# Side-chain replacements in a minibinder against a cupin domain protein

The target was a cupin type-1 domain-containing protein from Pseudomonadota.

Target sequence: MAAALWFTTARLTIHLSQNDNADGLTLIEHHMAQGFAVPLHVHQDEDESFYILQGEVRMQIADEVRRLTPGDAITVPGGTPHSFRVVSPEARFLSMTTGGFEAMIRSLARPAETEGLPPQAEPTDAEVAALVAACAAHGIAFQGPAVA

Starting binder sequence: MESKVTKYFKKFKDDGKKIDPEGAIRLSNALYLFIWYFGGPDDDDDDFLKNASKKKKKRLYRLLEKEIDEIEPDAAEEFKKKLKEFKKEFLK

Backbone model:
């Protein structure tokens, strides 16, 4: 297995790098605590596909809200606003992208220092600014609050 | 139902896209990522701004100013004007 990374309050593993295959596919395993949420946003230059491994995720896609459980898969087309929230005690899922998302992750992620999730502390103002810049640089635009 | 903050900020962002579309994205990202990190789990952006302390509102304003400072100087002046209008409406 590839080495684990910490990104924000999530644990990520990049199993397949877009730079290592002809199709340019990134495959990332995400591990997140209850309540982890991402505000409503768009990936401007890629589709983002999801496959749920463990737990339950509430996902908003455009104006529709769905509950995803293990074995569920969905593709969010590029340009489509979406958000998710982990509603189970934890969640694990795969994401698949072909554009800027992997580079964004690698620009801010750090090697995991221990087993499990990173500290669940609030970021500093500097960490928030870094995430703002990294998302903008890699085609990720936020449009609204996270799904409830 | 779309929040007042999001509805107002969409107009701010749409006007800004005419000036510097990437700058508008940076400001929108700053707003929603700040609210995400420092709001309650059940708060939307209207609730966040209603309940936020003056200190949190000042921190948000400073983040937005910092993002404008990263924008091309000619466009930044117009974004500064729009940020002052946003502050009067939502960050007092």
């Amino acid at each position: 297995m590839a080495a684990a990374l910490w990104f924000t309050t999530a644990r990520l593993t990049i199993h397949l790098s877009q730079n290592d295959n002809a199709d340019g596919l990134t495959l990332i395993e995400h591990h997140m605590a209850q309540g982890f949420a991402v505000p409503l946003h768009v990936h401007q230059d890629e589709d983002e596909s999801f496959y749920i491994l463990q737990g339950e995720v509430r996902m908003q896609i455009a104006d529709e809200v769905r509950r995803l459980t293990p074995g569920d898969a969905i593709t969010v087309p590029g340009g489509t606003p979406h958000s998710f929230r982990v509603v189970s005690p934890e969640a694990r899922f795969l994401s698949m992208t072909t554009g800027g998302f992997e580079a964004m992750i690698r620009s801010l992620a750090r090697p995991a220092e221990t087993e499990g999730l990173p500290p669940q502390a609030e970021p500093t103002d500097a960490e928030v600014a870094a995430l703002v810049a990294a998302c903008a640089a890699h085609g990720i635009a936020f449009q609204g609050p996270a799904v409830a | 139902m779309e929040s007042k903050v999001t509805k107002y900020f969409k107009k701010f962002k749409d006007d800004g896209k005419k000036i510097d579309p990437e700058g508008a994205i940076r400001l929108s990202n700053a707003l929603y990522l700040f609210i995400w990190y420092f709001g309650g789990p059940d708060d939307d952006d209207d609730d966040f701004l209603k309940n936020a302390s003056k200190k949190k509102k000042k921190r948000l304003y400073r983040l937005l100013e910092k993002e404008i400072d990263e924008i091309e100087p000619d466009a930044a002046e117009e974004f500064k004007k729009k940020l002052k209008e946003f502050k009067k409406e939502f960050l007092k």

All structures and binding outcomes described here came from computation rather than experiment.

## Trial 1: Y32L

When Y32L was introduced into the starting design, the initial reference, predicted binding was greatly weakened. Tyr32, in binder helix 2, had lain against target strand residues Phe142, Gln143 and Gly144, whereas the variant could not be placed reliably. Leucine probably could not reproduce the broad, flat surface that the ring offered this strand.

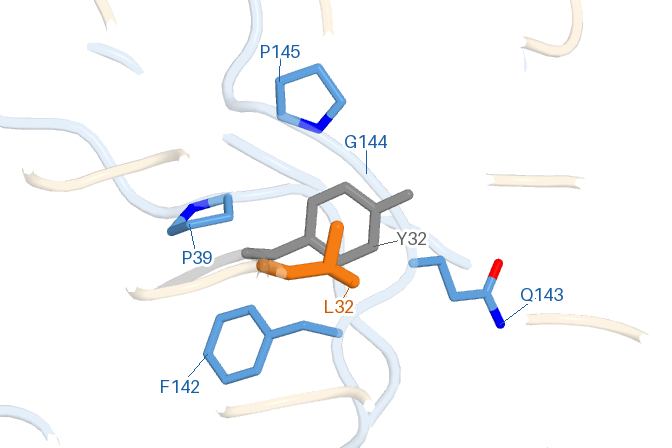
Y32L, with the old side chain in gray, the new one in orange and target residues, including Phe142, Gln143 and Gly144, in blue. Here and below, any dashes link polar atoms that lie close in one sampled model; a bond that most other predictions lack is treated as absent in the text.

## Trial 2: L63I

The L63I variant was predicted to be a worse binder than the reference. In binder helix 4, Leu63 had touched target Ala129, while Ile63 met target Asp125 and Val128. Binder Arg59 gained contacts with target Pro123 and Asp125, and binder Arg62 formed a salt bridge to the latter. These gains left the decline unexplained, although β-branched isoleucine generally suits a helix less well than leucine.

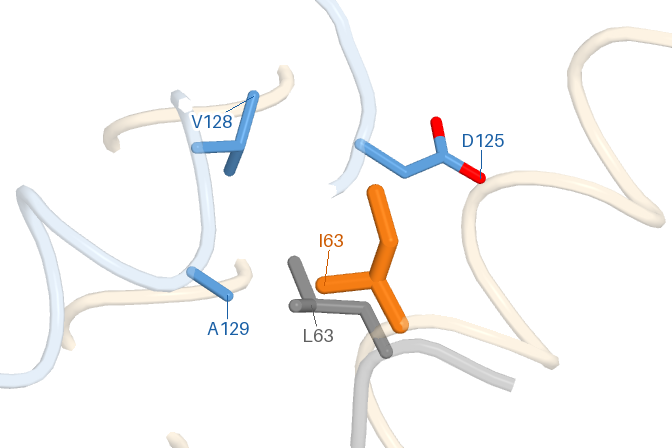
L63I beside target Asp125, Val128 and Ala129.

## Trial 3: N29D and F34Y

The modelled grip of the N29D/F34Y variant loosened sharply, and no dependable pose emerged. In binder helix 2, Asn29 had hydrogen-bonded to the backbone of target Ile140 and Phe142, while Phe34 had only grazed target Val128. Aspartate lacks the hydrogen-bond donor of asparagine and adds a charge, a plausible cause, but the two replacements were not separated.

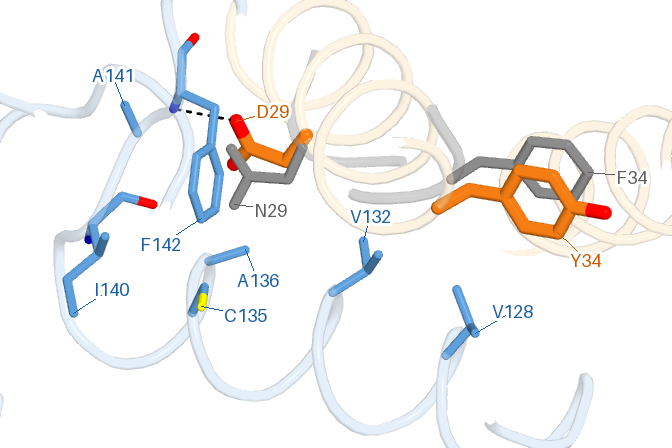
N29D and F34Y with target Val128, Val132, Ile140 and Phe142.

## Trial 4: S28E and R59E

With S28E and R59E introduced into the reference, computed binding was much weaker. In binder helix 2, Glu28 still touched target Phe142 but lacked the hydrogen bond that Ser28 had made to its backbone. In helix 4, the salt bridge from Arg59 to target Asp125 disappeared, and Glu59 found no lasting partner. Either loss, or repulsion between the two acids, could have contributed.

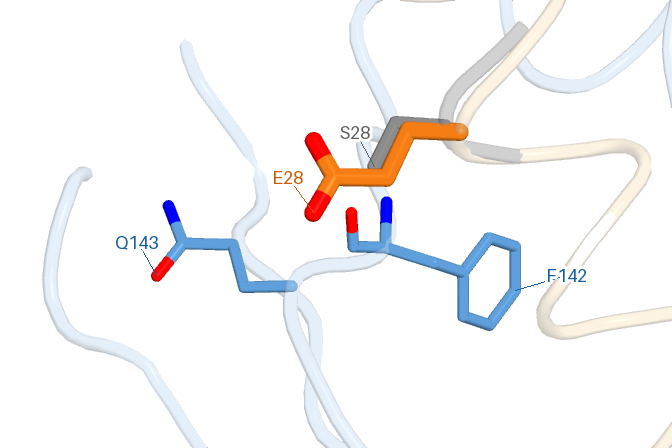
S28E next to target Phe142 and Gln143.

## Trial 5: N29K

The N29K variant was a far worse predicted binder than the reference. Binder Asn29 had fitted against target Val132 and Phe142 while bonding to the strand backbone; with lysine, the binding mode became uncertain. This single replacement suggested that the site needed a short, neutral amide able both to donate and to accept hydrogen bonds.

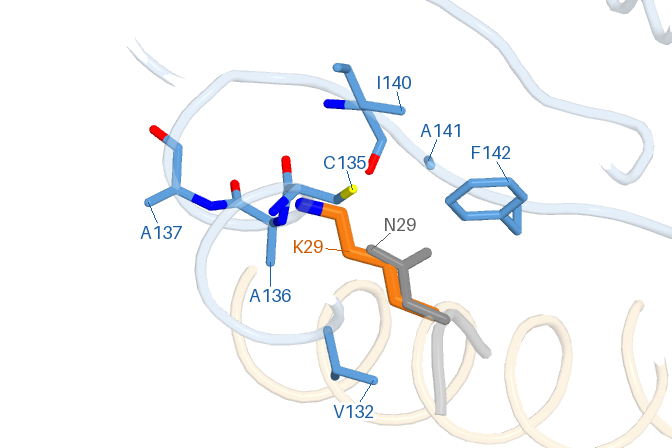
N29K, superimposed on the earlier design's pose, among target Val132, Ile140 and Phe142.

## Trial 6: I25A and Y32D

The predicted grip of the I25A/Y32D variant loosened greatly, leaving no trustworthy model of the complex. In binder helix 2, Ile25 had covered target Ala136 and Ala141, and Tyr32 the strand from Phe142 to Gly144. Both replacements removed nonpolar surface, which may have mattered, although their shares were unknown.

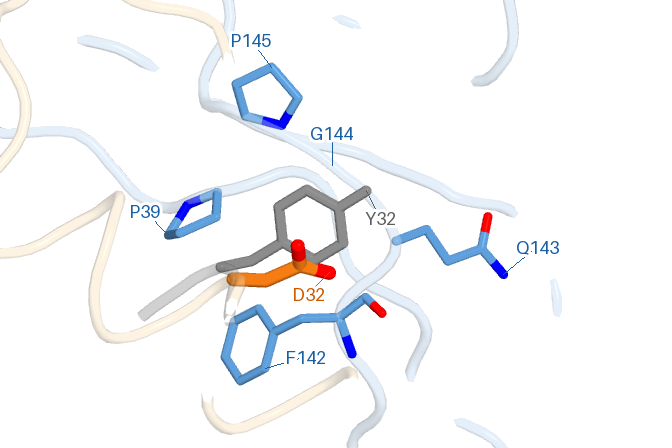
Y32D with target Pro39 and Phe142 through Pro145.

## Trial 7: Y32R

When Y32R was introduced, expected binding fell far below that of the reference. The contacts of binder Tyr32 along the target strand gave way to an ill-defined pose. Since neither a long cation nor the aliphatic leucine had substituted for tyrosine, aromatic shape appeared to be important here.

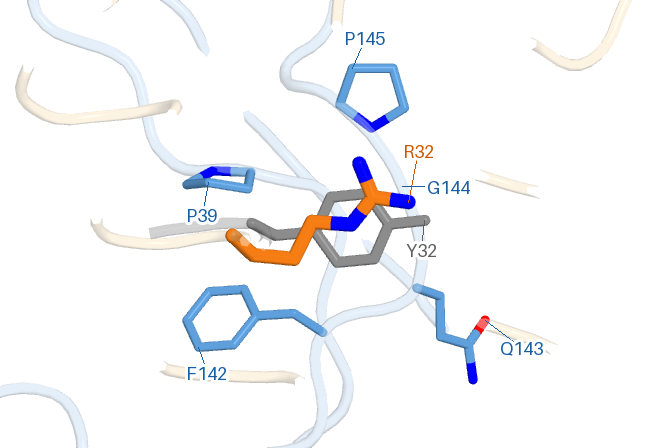
Y32R near target Phe142, Gln143 and Gly144.

## Trial 8: N29V and L33Y

The N29V/L33Y variant was modelled as a much worse binder than the reference and had no reliable placement. In binder helix 2, Leu33 had nestled among target Leu131, Val132 and Phe142. Tyrosine may have crowded this nonpolar site, and valine could not supply the side-chain hydrogen bonds of binder Asn29, but neither effect was isolated.

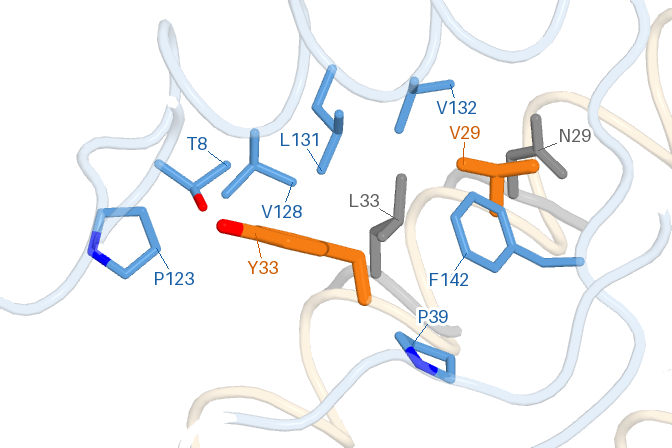
N29V and L33Y with target Leu131, Val132 and Phe142.

## Trial 9: R26I and N29E

The computed grip of the R26I/N29E variant loosened severely, and its contacts could not be assigned. Arg26, in binder helix 2, had rested on target Ala133. Its loss may have contributed, but every variant lacking binder Asn29 had fared badly, consistent with a need for that amide. The starting design remained the reference.

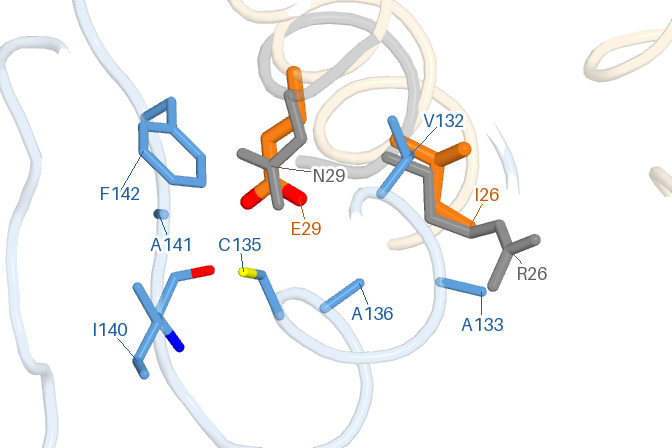
R26I and N29E with target Ala133, Ile140 and Phe142.

## Trial 10: P41M

When P41M was introduced, predicted binding was essentially unchanged. Pro41, in a binder loop, had made a backbone hydrogen bond to target Arg85, whereas Met41 lay against target Gly35. One modest contact apparently offset the other, and the replacement was not kept.

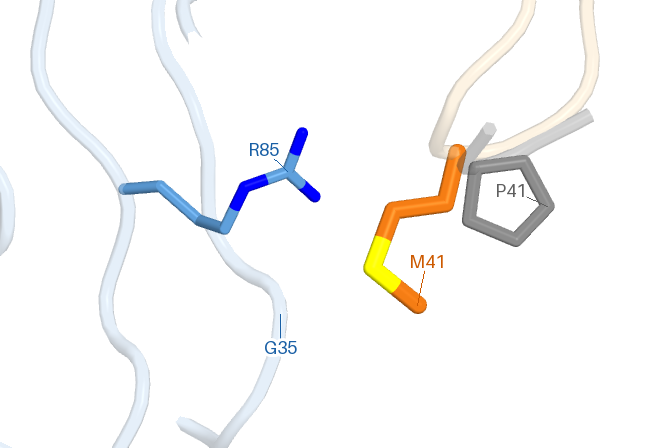
P41M with target Gly35 and Arg85.

## Trial 11: L33I and Y37L

The L33I/Y37L variant was predicted to be a better binder than the reference. In binder helix 2, Ile33 retained contact with target Leu131, Val132 and Phe142 and also reached Cys135. Leu37 preserved the tyrosine's contacts with target Pro123, Val128 and Leu131 and added Thr8. Elsewhere, binder Lys56 gained a salt bridge to target Glu122.

The aliphatic pair may have seated the helix more closely on this largely nonpolar surface, although neither replacement could be credited alone. Both were carried forward in the new reference.

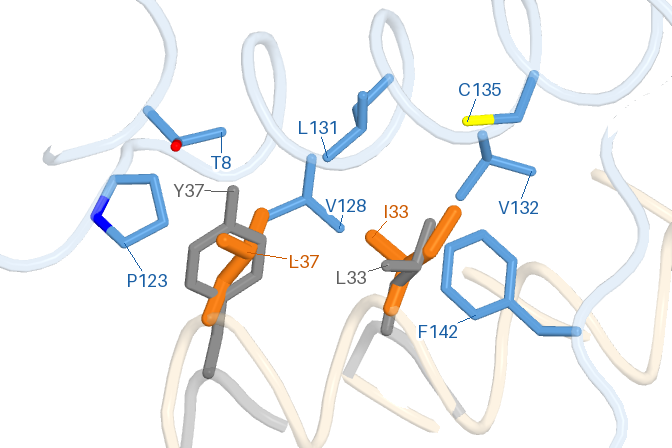
L33I and Y37L with target Thr8, Pro123, Leu131, Cys135 and Phe142.

## Trial 12: D43P

The modelled grip of the D43P variant neither tightened nor loosened appreciably. Binder loop residue Asp43 had lacked a consistent partner, and Pro43 merely brushed target Arg85, Pro145 and Ala146. Binder Tyr32 gained contact with target Pro39, and binder Arg59 hydrogen-bonded to the backbone of target Pro123. These additions brought no evident benefit, and Asp43 stayed.

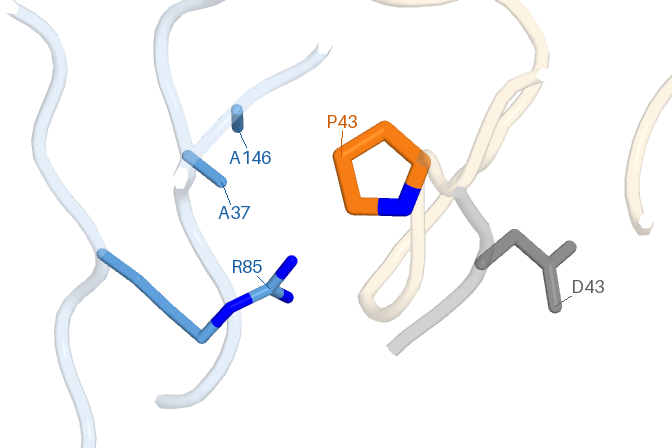
D43P, with the old binder superimposed on the new pose, near target Ala37, Arg85 and Ala146.

## Trial 13: D45P

When D45P was introduced into the reference, predicted binding improved. In binder helix 3, both the old and new residues touched target Pro145. The neighboring binder loop changed its link to target Arg85, losing the backbone hydrogen bond from Pro41 and gaining a salt bridge from Asp43. Proline's restricted backbone may have positioned the loop for this pairing. The variant became the reference.

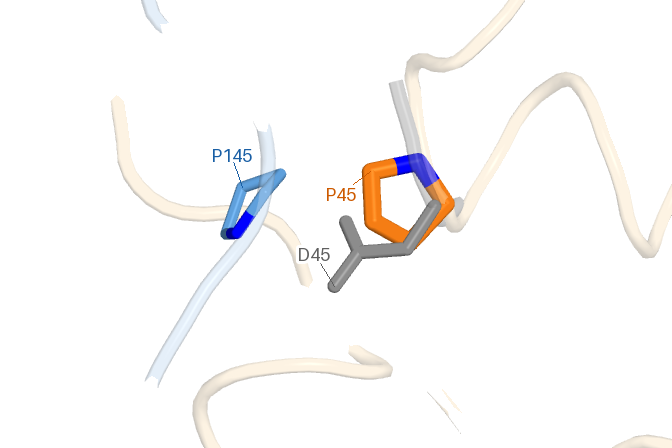
D45P beside target Pro145.

## Trial 14: R59L

The R59L variant was computed to be about as good a binder as the reference. In binder helix 4, Leu59 still touched target Asp125 but could not form the arginine's salt bridge. That bridge therefore seemed dispensable, and its loss alone probably did not explain trial 4. Arg59 was retained.

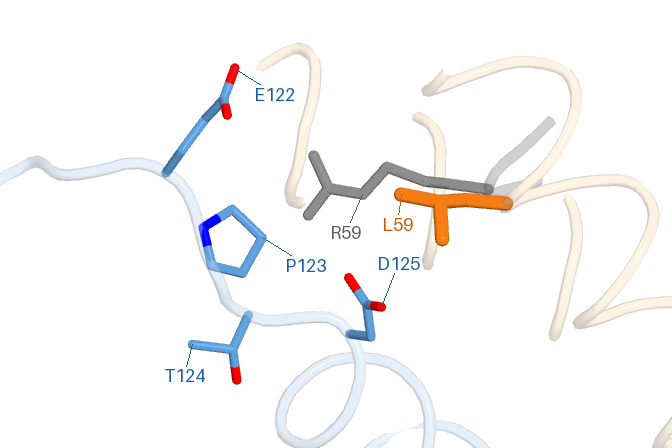
R59L with target Glu122 through Asp125.

## Trial 15: K13L

The predicted grip of the K13L variant tightened. Lys13, in binder helix 1, had made only glancing contact with target Gln143, and Leu13 made no persistent contact; binder Thr6 also lost touch with target Pro145. The contacts did not explain the gain, though better packing within the binder was one possibility. K13L was carried into the reference.

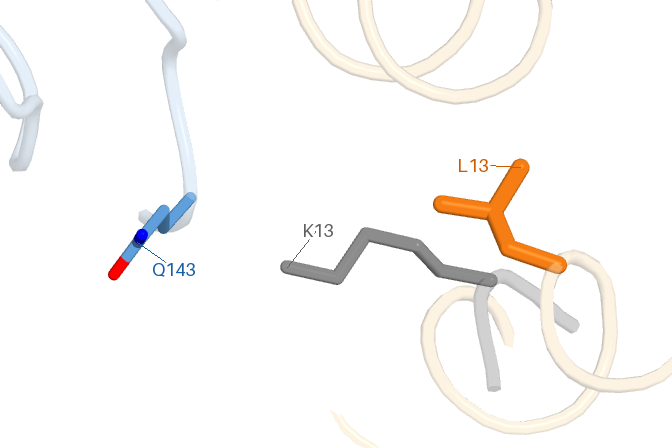
K13L with target Gln143.

## Trial 16: E67T

With E67T introduced, expected binding was left essentially unchanged. Glu67, in binder helix 4, had leaned on target Val132, while the shorter threonine had no regular contact with the target. The interaction apparently contributed little, and the replacement was not adopted.

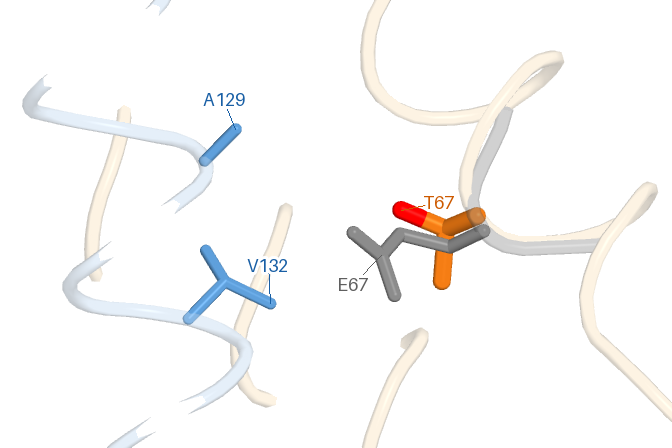
E67T near target Ala129 and Val132.

## Final design and target preferences

The best design combined K13L, L33I, Y37L and D45P. It was predicted to bind far better than the starting design, with a confidently modelled interface.

Final binder sequence: MESKVTKYFKKFLDDGKKIDPEGAIRLSNALYIFIWLFGGPDDDPDDFLKNASKKKKKRLYRLLEKEIDEIEPDAAEEFKKKLKEFKKEFLK

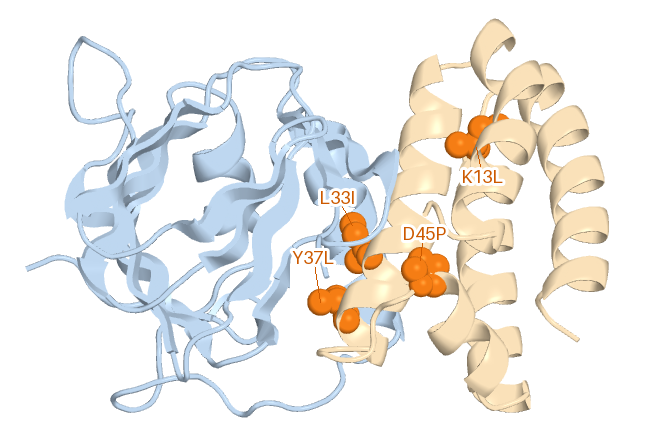
The final complex, with the target in pale blue, the binder in pale orange and side chains that differ from the start as orange spheres.

The predictions favored an interface carried by binder helix 2. Its small polar residues, Ser28 and Asn29, hydrogen-bonded to the backbone of the target strand around Phe142, and the ring of Tyr32 covered the adjoining stretch. Aliphatic Ile33 and Leu37 together suited the nonpolar patch around target Val128, Leu131 and Val132. Binder Trp36, never varied, spanned target Ala37 to Pro39, Leu131 and Phe142.

At the binder's periphery, the predictions favored Pro45, accompanied by a salt bridge from Asp43 to target Arg85, and Leu13, for unclear reasons. Binder positions 41, 43, 59 and 67 tolerated the single replacements tried. The predictions argued against replacing Asn29, removing the ring at position 32, placing isoleucine at 63, or introducing glutamates at 28 and 59 together.